The starting design was a 69-residue minibinder against a BFN domain-containing protein from unclassified Candidatus Omnitrophota. The structures and effects on binding described here are all predictions and may be mistaken.

Target sequence: MKLTKIYSLIFIPPLAQYVVTLEEADGSRLIPIWIGISEGASIAMVLEGEKFKRPLTHDLTVNLIKALGGSLEKIIISDLKENAYYATLILKQGERSLEIDSRPSDAIALAVRTGAPIFVEEKVLALCPVINKPISEDEVKNFEKEIENLRPEDFFKKLDESPPQEGLE

Starting design: RRERESYRTYFSFKDKDGKEKVIPVEFDPGSNDKEFLKRLLKAFKEIWDEGAYDGVLNLYRLVLRILRR

Predicted complex (target, then binder):
């Protein structure tokens, strides 16, 4: 499995959804994951550094884990099936190790609150529509010409299909 | 009693010195695609002017991927 970090969190107004994007630690790939607006907002609050006057559900969840003598060791984006991502929480409680199924959005929201590392399984990286980050000098030169004349309309001319969304029942 | 909850887009990029930076771009709940993309283009040009060319290109590629249907 590959260690990742949050690269971006993008709100898409027409869809009322967020896309959280993970970056491999070696910087080679980006993994976009569609998530719900409430879960995206939960992640965004941590990224902004806001202090909460009362616990949100994810803060409550962290507090419950701690109150039971546990800690979140890591999260894993563990599977991609039928355009849906799955996640697993790895909890420690004393010498016990517990695995809990989760939505990627909830897993990431807990990870950003606890500092737990975010991993992606190799089989997910092989199946998902990743973005390879390495950029050639020709791409930079071509984009230098484009960026001066880019308009909002130009993005729609290049649309293709959406990335897979999270899926946990 | 939610104010403006979560309509910010956050980009992480490395500047020309290799330091990680995070840029928030705020949106109103009623923003349409055009307003979203206008603010996004402004952010891209700012990052580009800082010399973070790889960062802008990766963000551009990411947005194109996200807008695909």

The binder's first strand paired with a target strand, making backbone hydrogen bonds from Y10 to target L9 and from S12 to target Y7. Its two helices lay against a largely hydrophobic surface that included target F143, L150, P152, F155 and F156. The second helix also reached target I131, V19 and W34.

## Design 1: Y10F and S31D

Y10F with S31D scored above the starting design and became the incumbent. On the binder's first strand, F10 gave up tyrosine's hydrogen bond to target E48, kept the backbone pairing and added packing against target L9 and L47. That mostly nonpolar patch may suit a ring without a hydroxyl. Loop residue D31 touched target P13, as serine had. Neither change was tested alone.

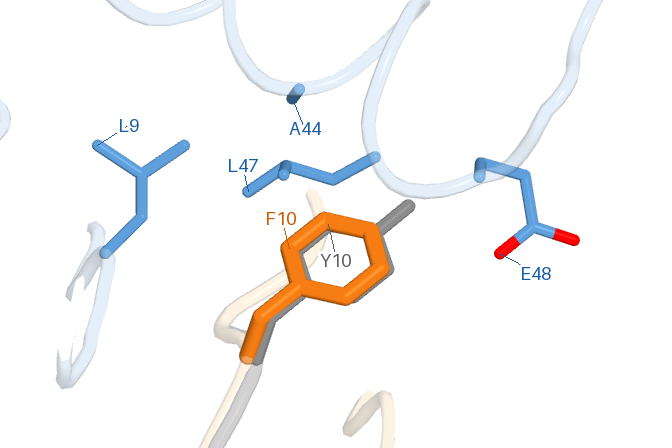
Y10F beside target L9, A44, L47 and E48, with the old side chain gray, the new one orange and target residues blue. Here and below, any dashes link polar atoms that lie close in one sampled model; the description keeps to bonds found in a majority of the models.

## Design 2: T9S and D33L

T9S and D33L brought a large predicted gain, and both were carried forward. Strand residue S9 kept threonine's contact with target I10 and its hydrogen bond to the backbone of target F11. In the first helix, L33 replaced a carboxylate against target P14 and F156. A better hydrophobic match there is a plausible explanation, though the serine may have contributed.

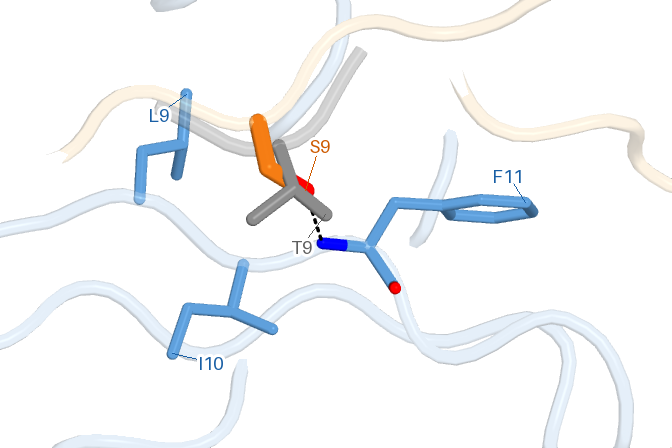
T9S with target L9, I10 and F11.

## Design 3: W48I and N58D

The pair W48I and N58D scored far below the incumbent, with no reliable placement on the target. W48, in the first helix, had covered target F143, E144 and I147, a span isoleucine probably cannot fill. N58, in the second, had rested against target K133. Aspartate might complement that lysine, but its own effect could not be separated.

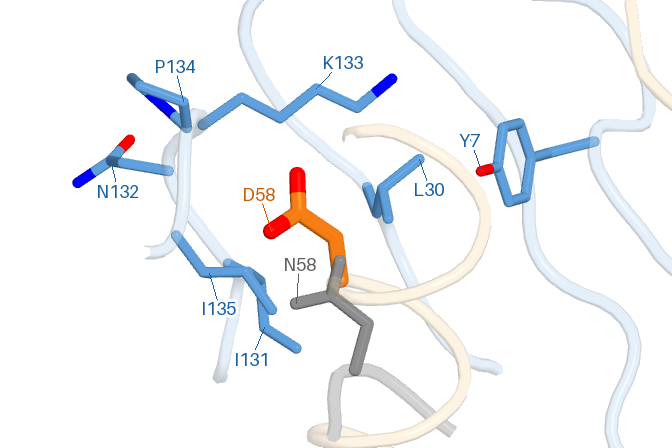
N58D near target Y7, I131, K133 and I135.

## Design 4: L59M

L59M gave a predicted loss. In the second helix, leucine had packed against target Y7, whereas methionine only grazed it. The flexible chain may fit the ring less snugly.

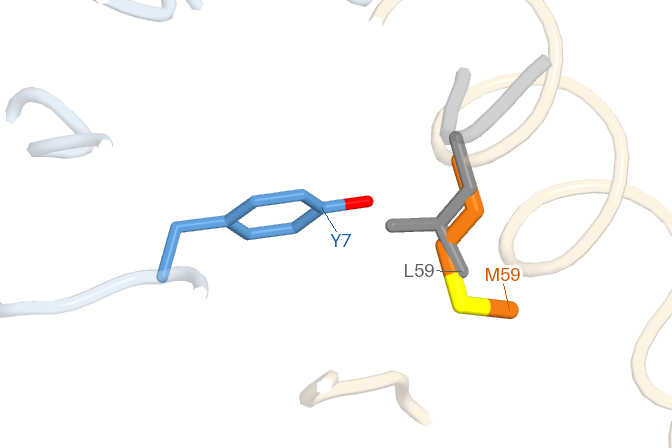
L59M next to target Y7.

## Design 5: F11A

With F11A, the design fell far below the incumbent. The binder's F11 had pressed against target I10 from the paired strand, while alanine merely brushed target Y7 and S8. Removing the ring probably left a hydrophobic gap.

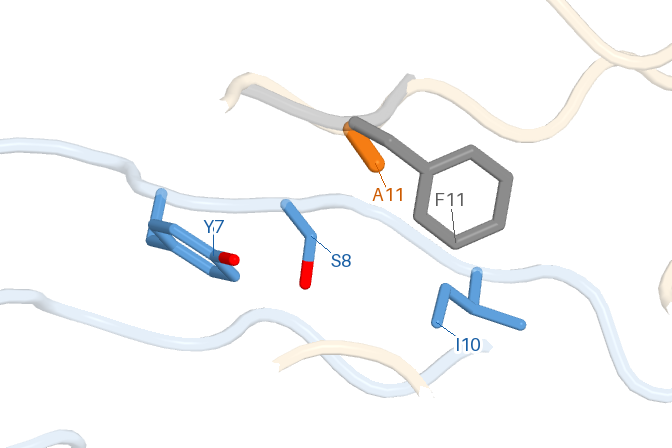
F11A with target Y7, S8 and I10.

## Design 6: S12M

S12M scored about level with the incumbent and was not kept. Methionine preserved the strand pairing with target Y7 and packed against target I6, Y7 and L47, but lost serine's additional hydrogen bond to the Y7 backbone. The two effects may have cancelled.

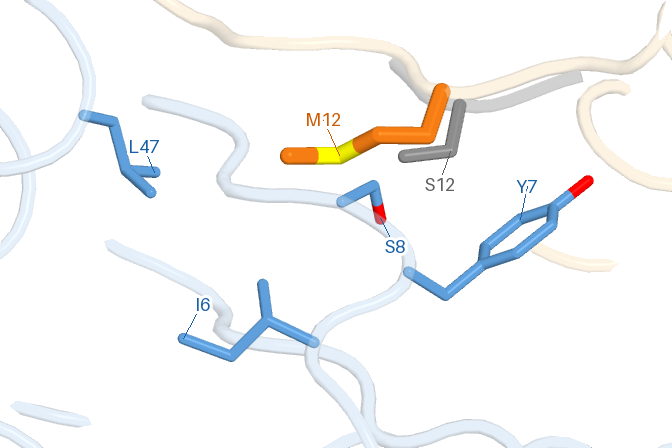
S12M among target I6, Y7, S8 and L47.

## Design 7: P29A

A predicted gain followed P29A, which joined the incumbent. In the binder's loop, proline had leaned on target F11, while alanine only skimmed target F11 and P13. The contacts do not explain the gain, though a less constrained loop might.

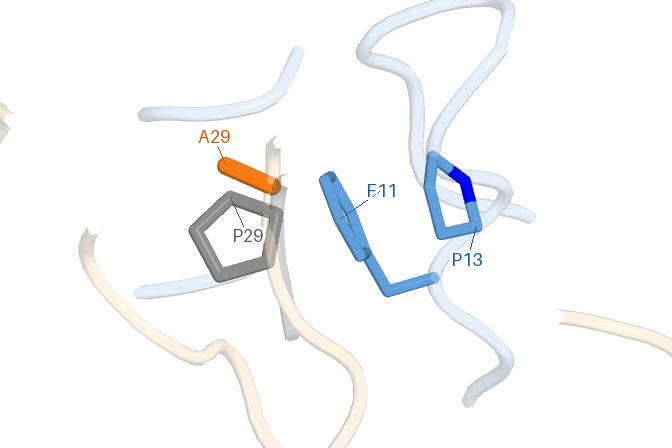
P29A near target F11 and P13.

## Design 8: Y7M and L41I

Together, Y7M and L41I produced a large predicted loss. Strand residue M7 still met target F11, Y18 and I37, and I41 in the first helix still met target L150, R151, P152 and F155. With the partners unchanged, shape may be the cause: methionine lacks a flat ring, and isoleucine's beta branch suits helices less well.

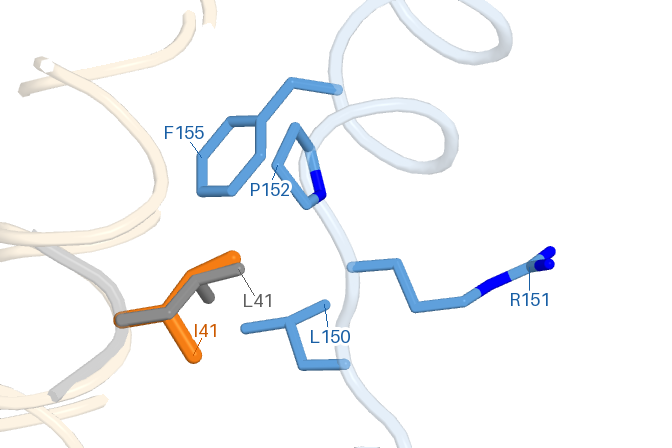
L41I against target L150, R151, P152 and F155.

## Design 9: Y7M and S12N

Y7M combined with S12N scored far below the incumbent. M7 again kept tyrosine's partners, while N12 retained the strand pairing and added a hydrogen bond to the backbone of target I6. Binder R8 lost its hydrogen bond to target Y18. Two large losses involving Y7M cast suspicion on it, but it was never isolated.

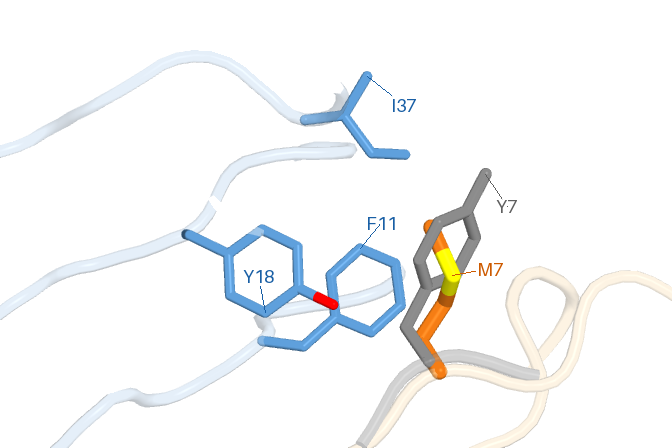
Y7M with target F11, Y18 and I37.

## Design 10: L40Y and R68F

The prediction for L40Y with R68F was a large loss. In the first helix, position 40 switched from target F155 to target I10. Near the end of the second, F68 packed against target K158 and L159 but could not replace arginine's hydrogen bond to the K158 backbone. Binder L64 and L67 lost contact with those two residues, suggesting that the helix had shifted.

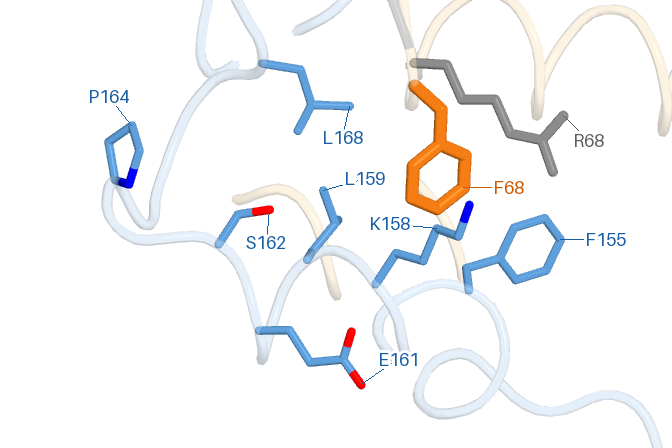
R68F near target F155, K158, L159 and E161.

## Design 11: F10N and N58K

F10N and N58K left the design far below the incumbent and without a dependable binding mode. Asparagine removed the ring that had covered target L9, A44 and L47, while lysine put a positive charge where N58 had touched target K133. Lost packing, charge repulsion or both could be responsible.

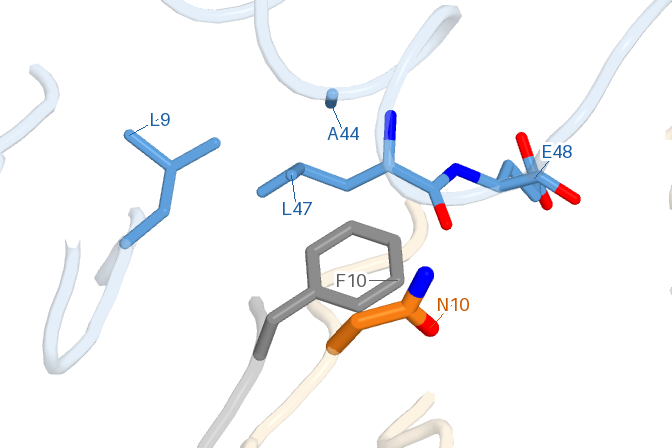
F10N laid onto the earlier design's pose, with target L9, A44, L47 and E48.

## Design 12: L59M

L59M, now on the incumbent carrying A29, again gave a predicted loss. This time methionine packed against target Y7 and also S8, so simple loss of contact cannot explain both results. Leucine's shape and lower flexibility may matter more.

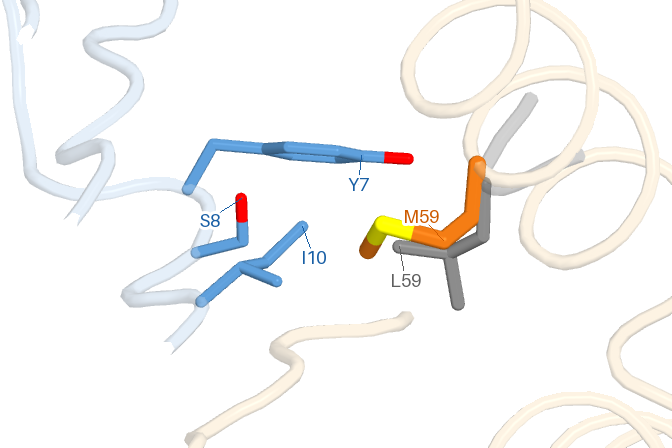
L59M with target Y7, S8 and I10.

## Design 13: V63F

The V63F design scored far below the incumbent. From the second helix, valine had only lightly touched target I10 and F155. Phenylalanine packed against I10, but binder L33 lost target F156 and binder I66 lost target I12. The larger ring may have wedged the surfaces apart.

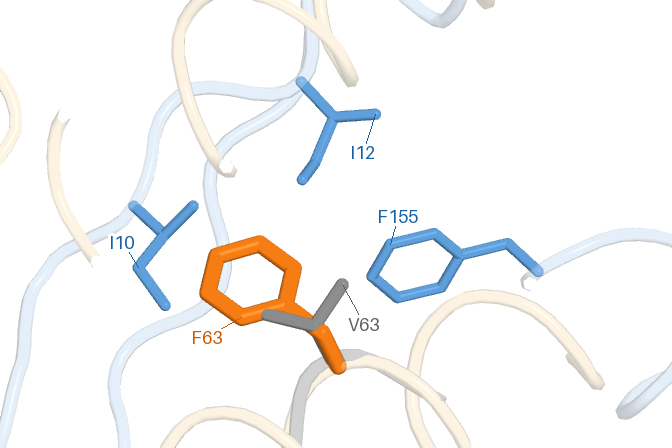
V63F among target I10, I12 and F155.

## Design 14: L59V

L59V caused a large predicted loss, and the complex could no longer be modelled with confidence. Valine is shorter than leucine and less favorable in a helix, so it may have missed target Y7 or unsettled the binder's fold.

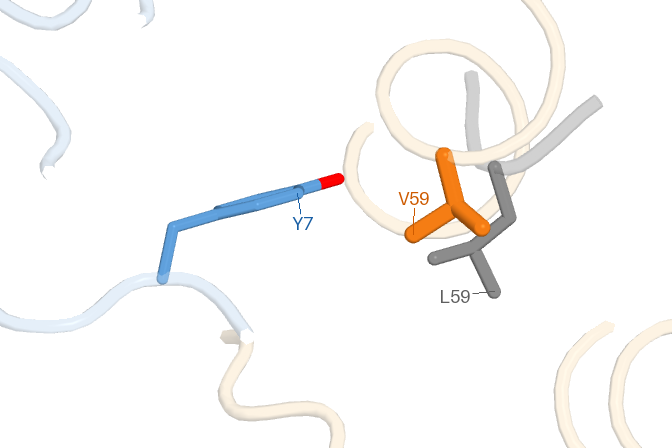
L59V beside target Y7.

## Design 15: F10R and L33P

Combining F10R and L33P put the design far below the incumbent, with its position on the target unresolved. Arginine brought charge to the mostly nonpolar patch under F10, albeit near target E48. Proline replaced the leucine against target F156 and may have distorted the start of the first helix. Either could account for the result.

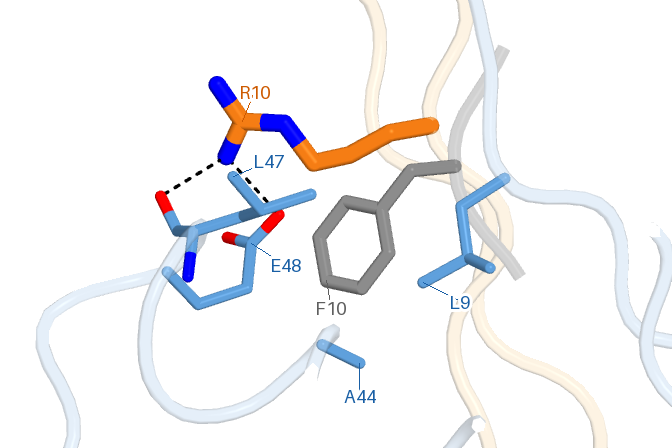
F10R with target L9, A44, L47 and E48.

## Design 16: L40G and R68S

A large predicted loss came with L40G and R68S, and no convincing complex emerged. Glycine removed the side chain touching target F155 and probably weakened the first helix. Serine was likely too short to reach the backbone of target K158 as arginine had. Their separate effects remained unknown.

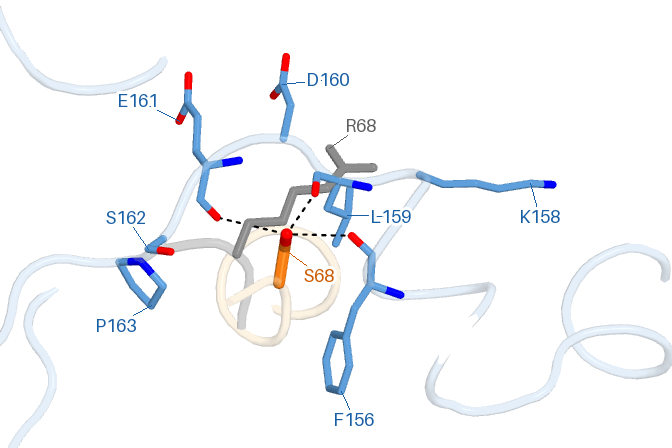
R68S near target K158, L159, D160 and E161.

## Design 17: F44E

F44E scored far below the incumbent and yielded no trustworthy arrangement. F44, in the first helix, had made only glancing contact with target I147 and F155. It may support the binder's own core, and a carboxylate would be poorly suited to these hydrophobic surroundings.

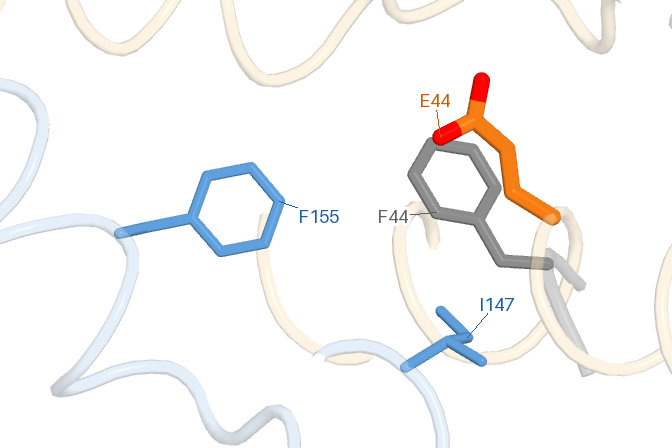
F44E laid onto the earlier design's pose, with target I147 and F155.

## Design 18: R69E

R69E led to a large predicted loss and an uncertain placement. The binder's terminal arginine had lain against target W34. Arginine can form a cation-pi interaction with tryptophan, which glutamate cannot, and this may explain the sensitivity.

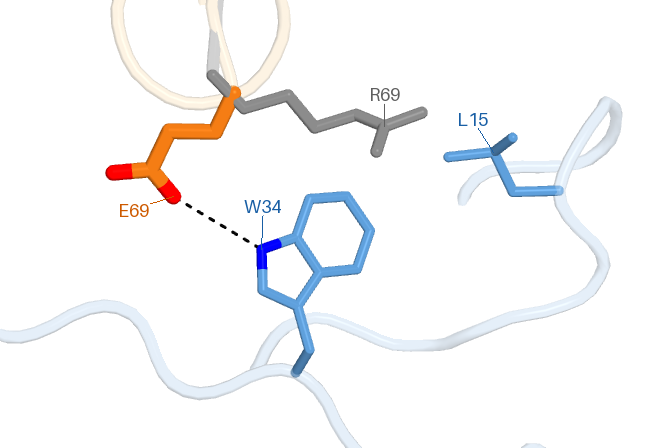
R69E near target L15 and W34.

The best design overall was design 7, which carried T9S, Y10F, P29A, S31D and D33L. It scored far above the start, with a confidently predicted interface.

Final design: RRERESYRSFFSFKDKDGKEKVIPVEFDAGDNLKEFLKRLLKAFKEIWDEGAYDGVLNLYRLVLRILRR

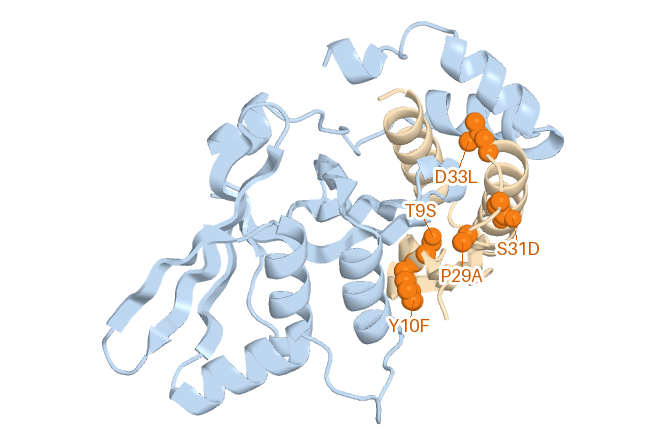
The final complex, with the target pale blue, the binder pale orange and side chains that differ from the start as orange spheres.

For this target, the predictions favored a paired strand supported by hydrophobic helices. On the binder's strand, F11 needed bulk against target I10, and position 12 tolerated serine or methionine. Aromatic residues at 7 and 10 also appeared preferable, although the evidence came from paired changes. In the loop, alanine was favored over proline at 29.

The favored helices placed L33, L37, L40, L41, W48 and Y60 along the target surface from F143 to F156, though none was tested alone. Single changes supported leucine at 59 against target Y7, a compact residue at 63, phenylalanine at 44 and a terminal arginine against target W34. The predictions argued against charge at 44, a bulky ring at 63, methionine or valine at 59 and charge reversal at 69. Added contacts did not reliably bring a predicted gain.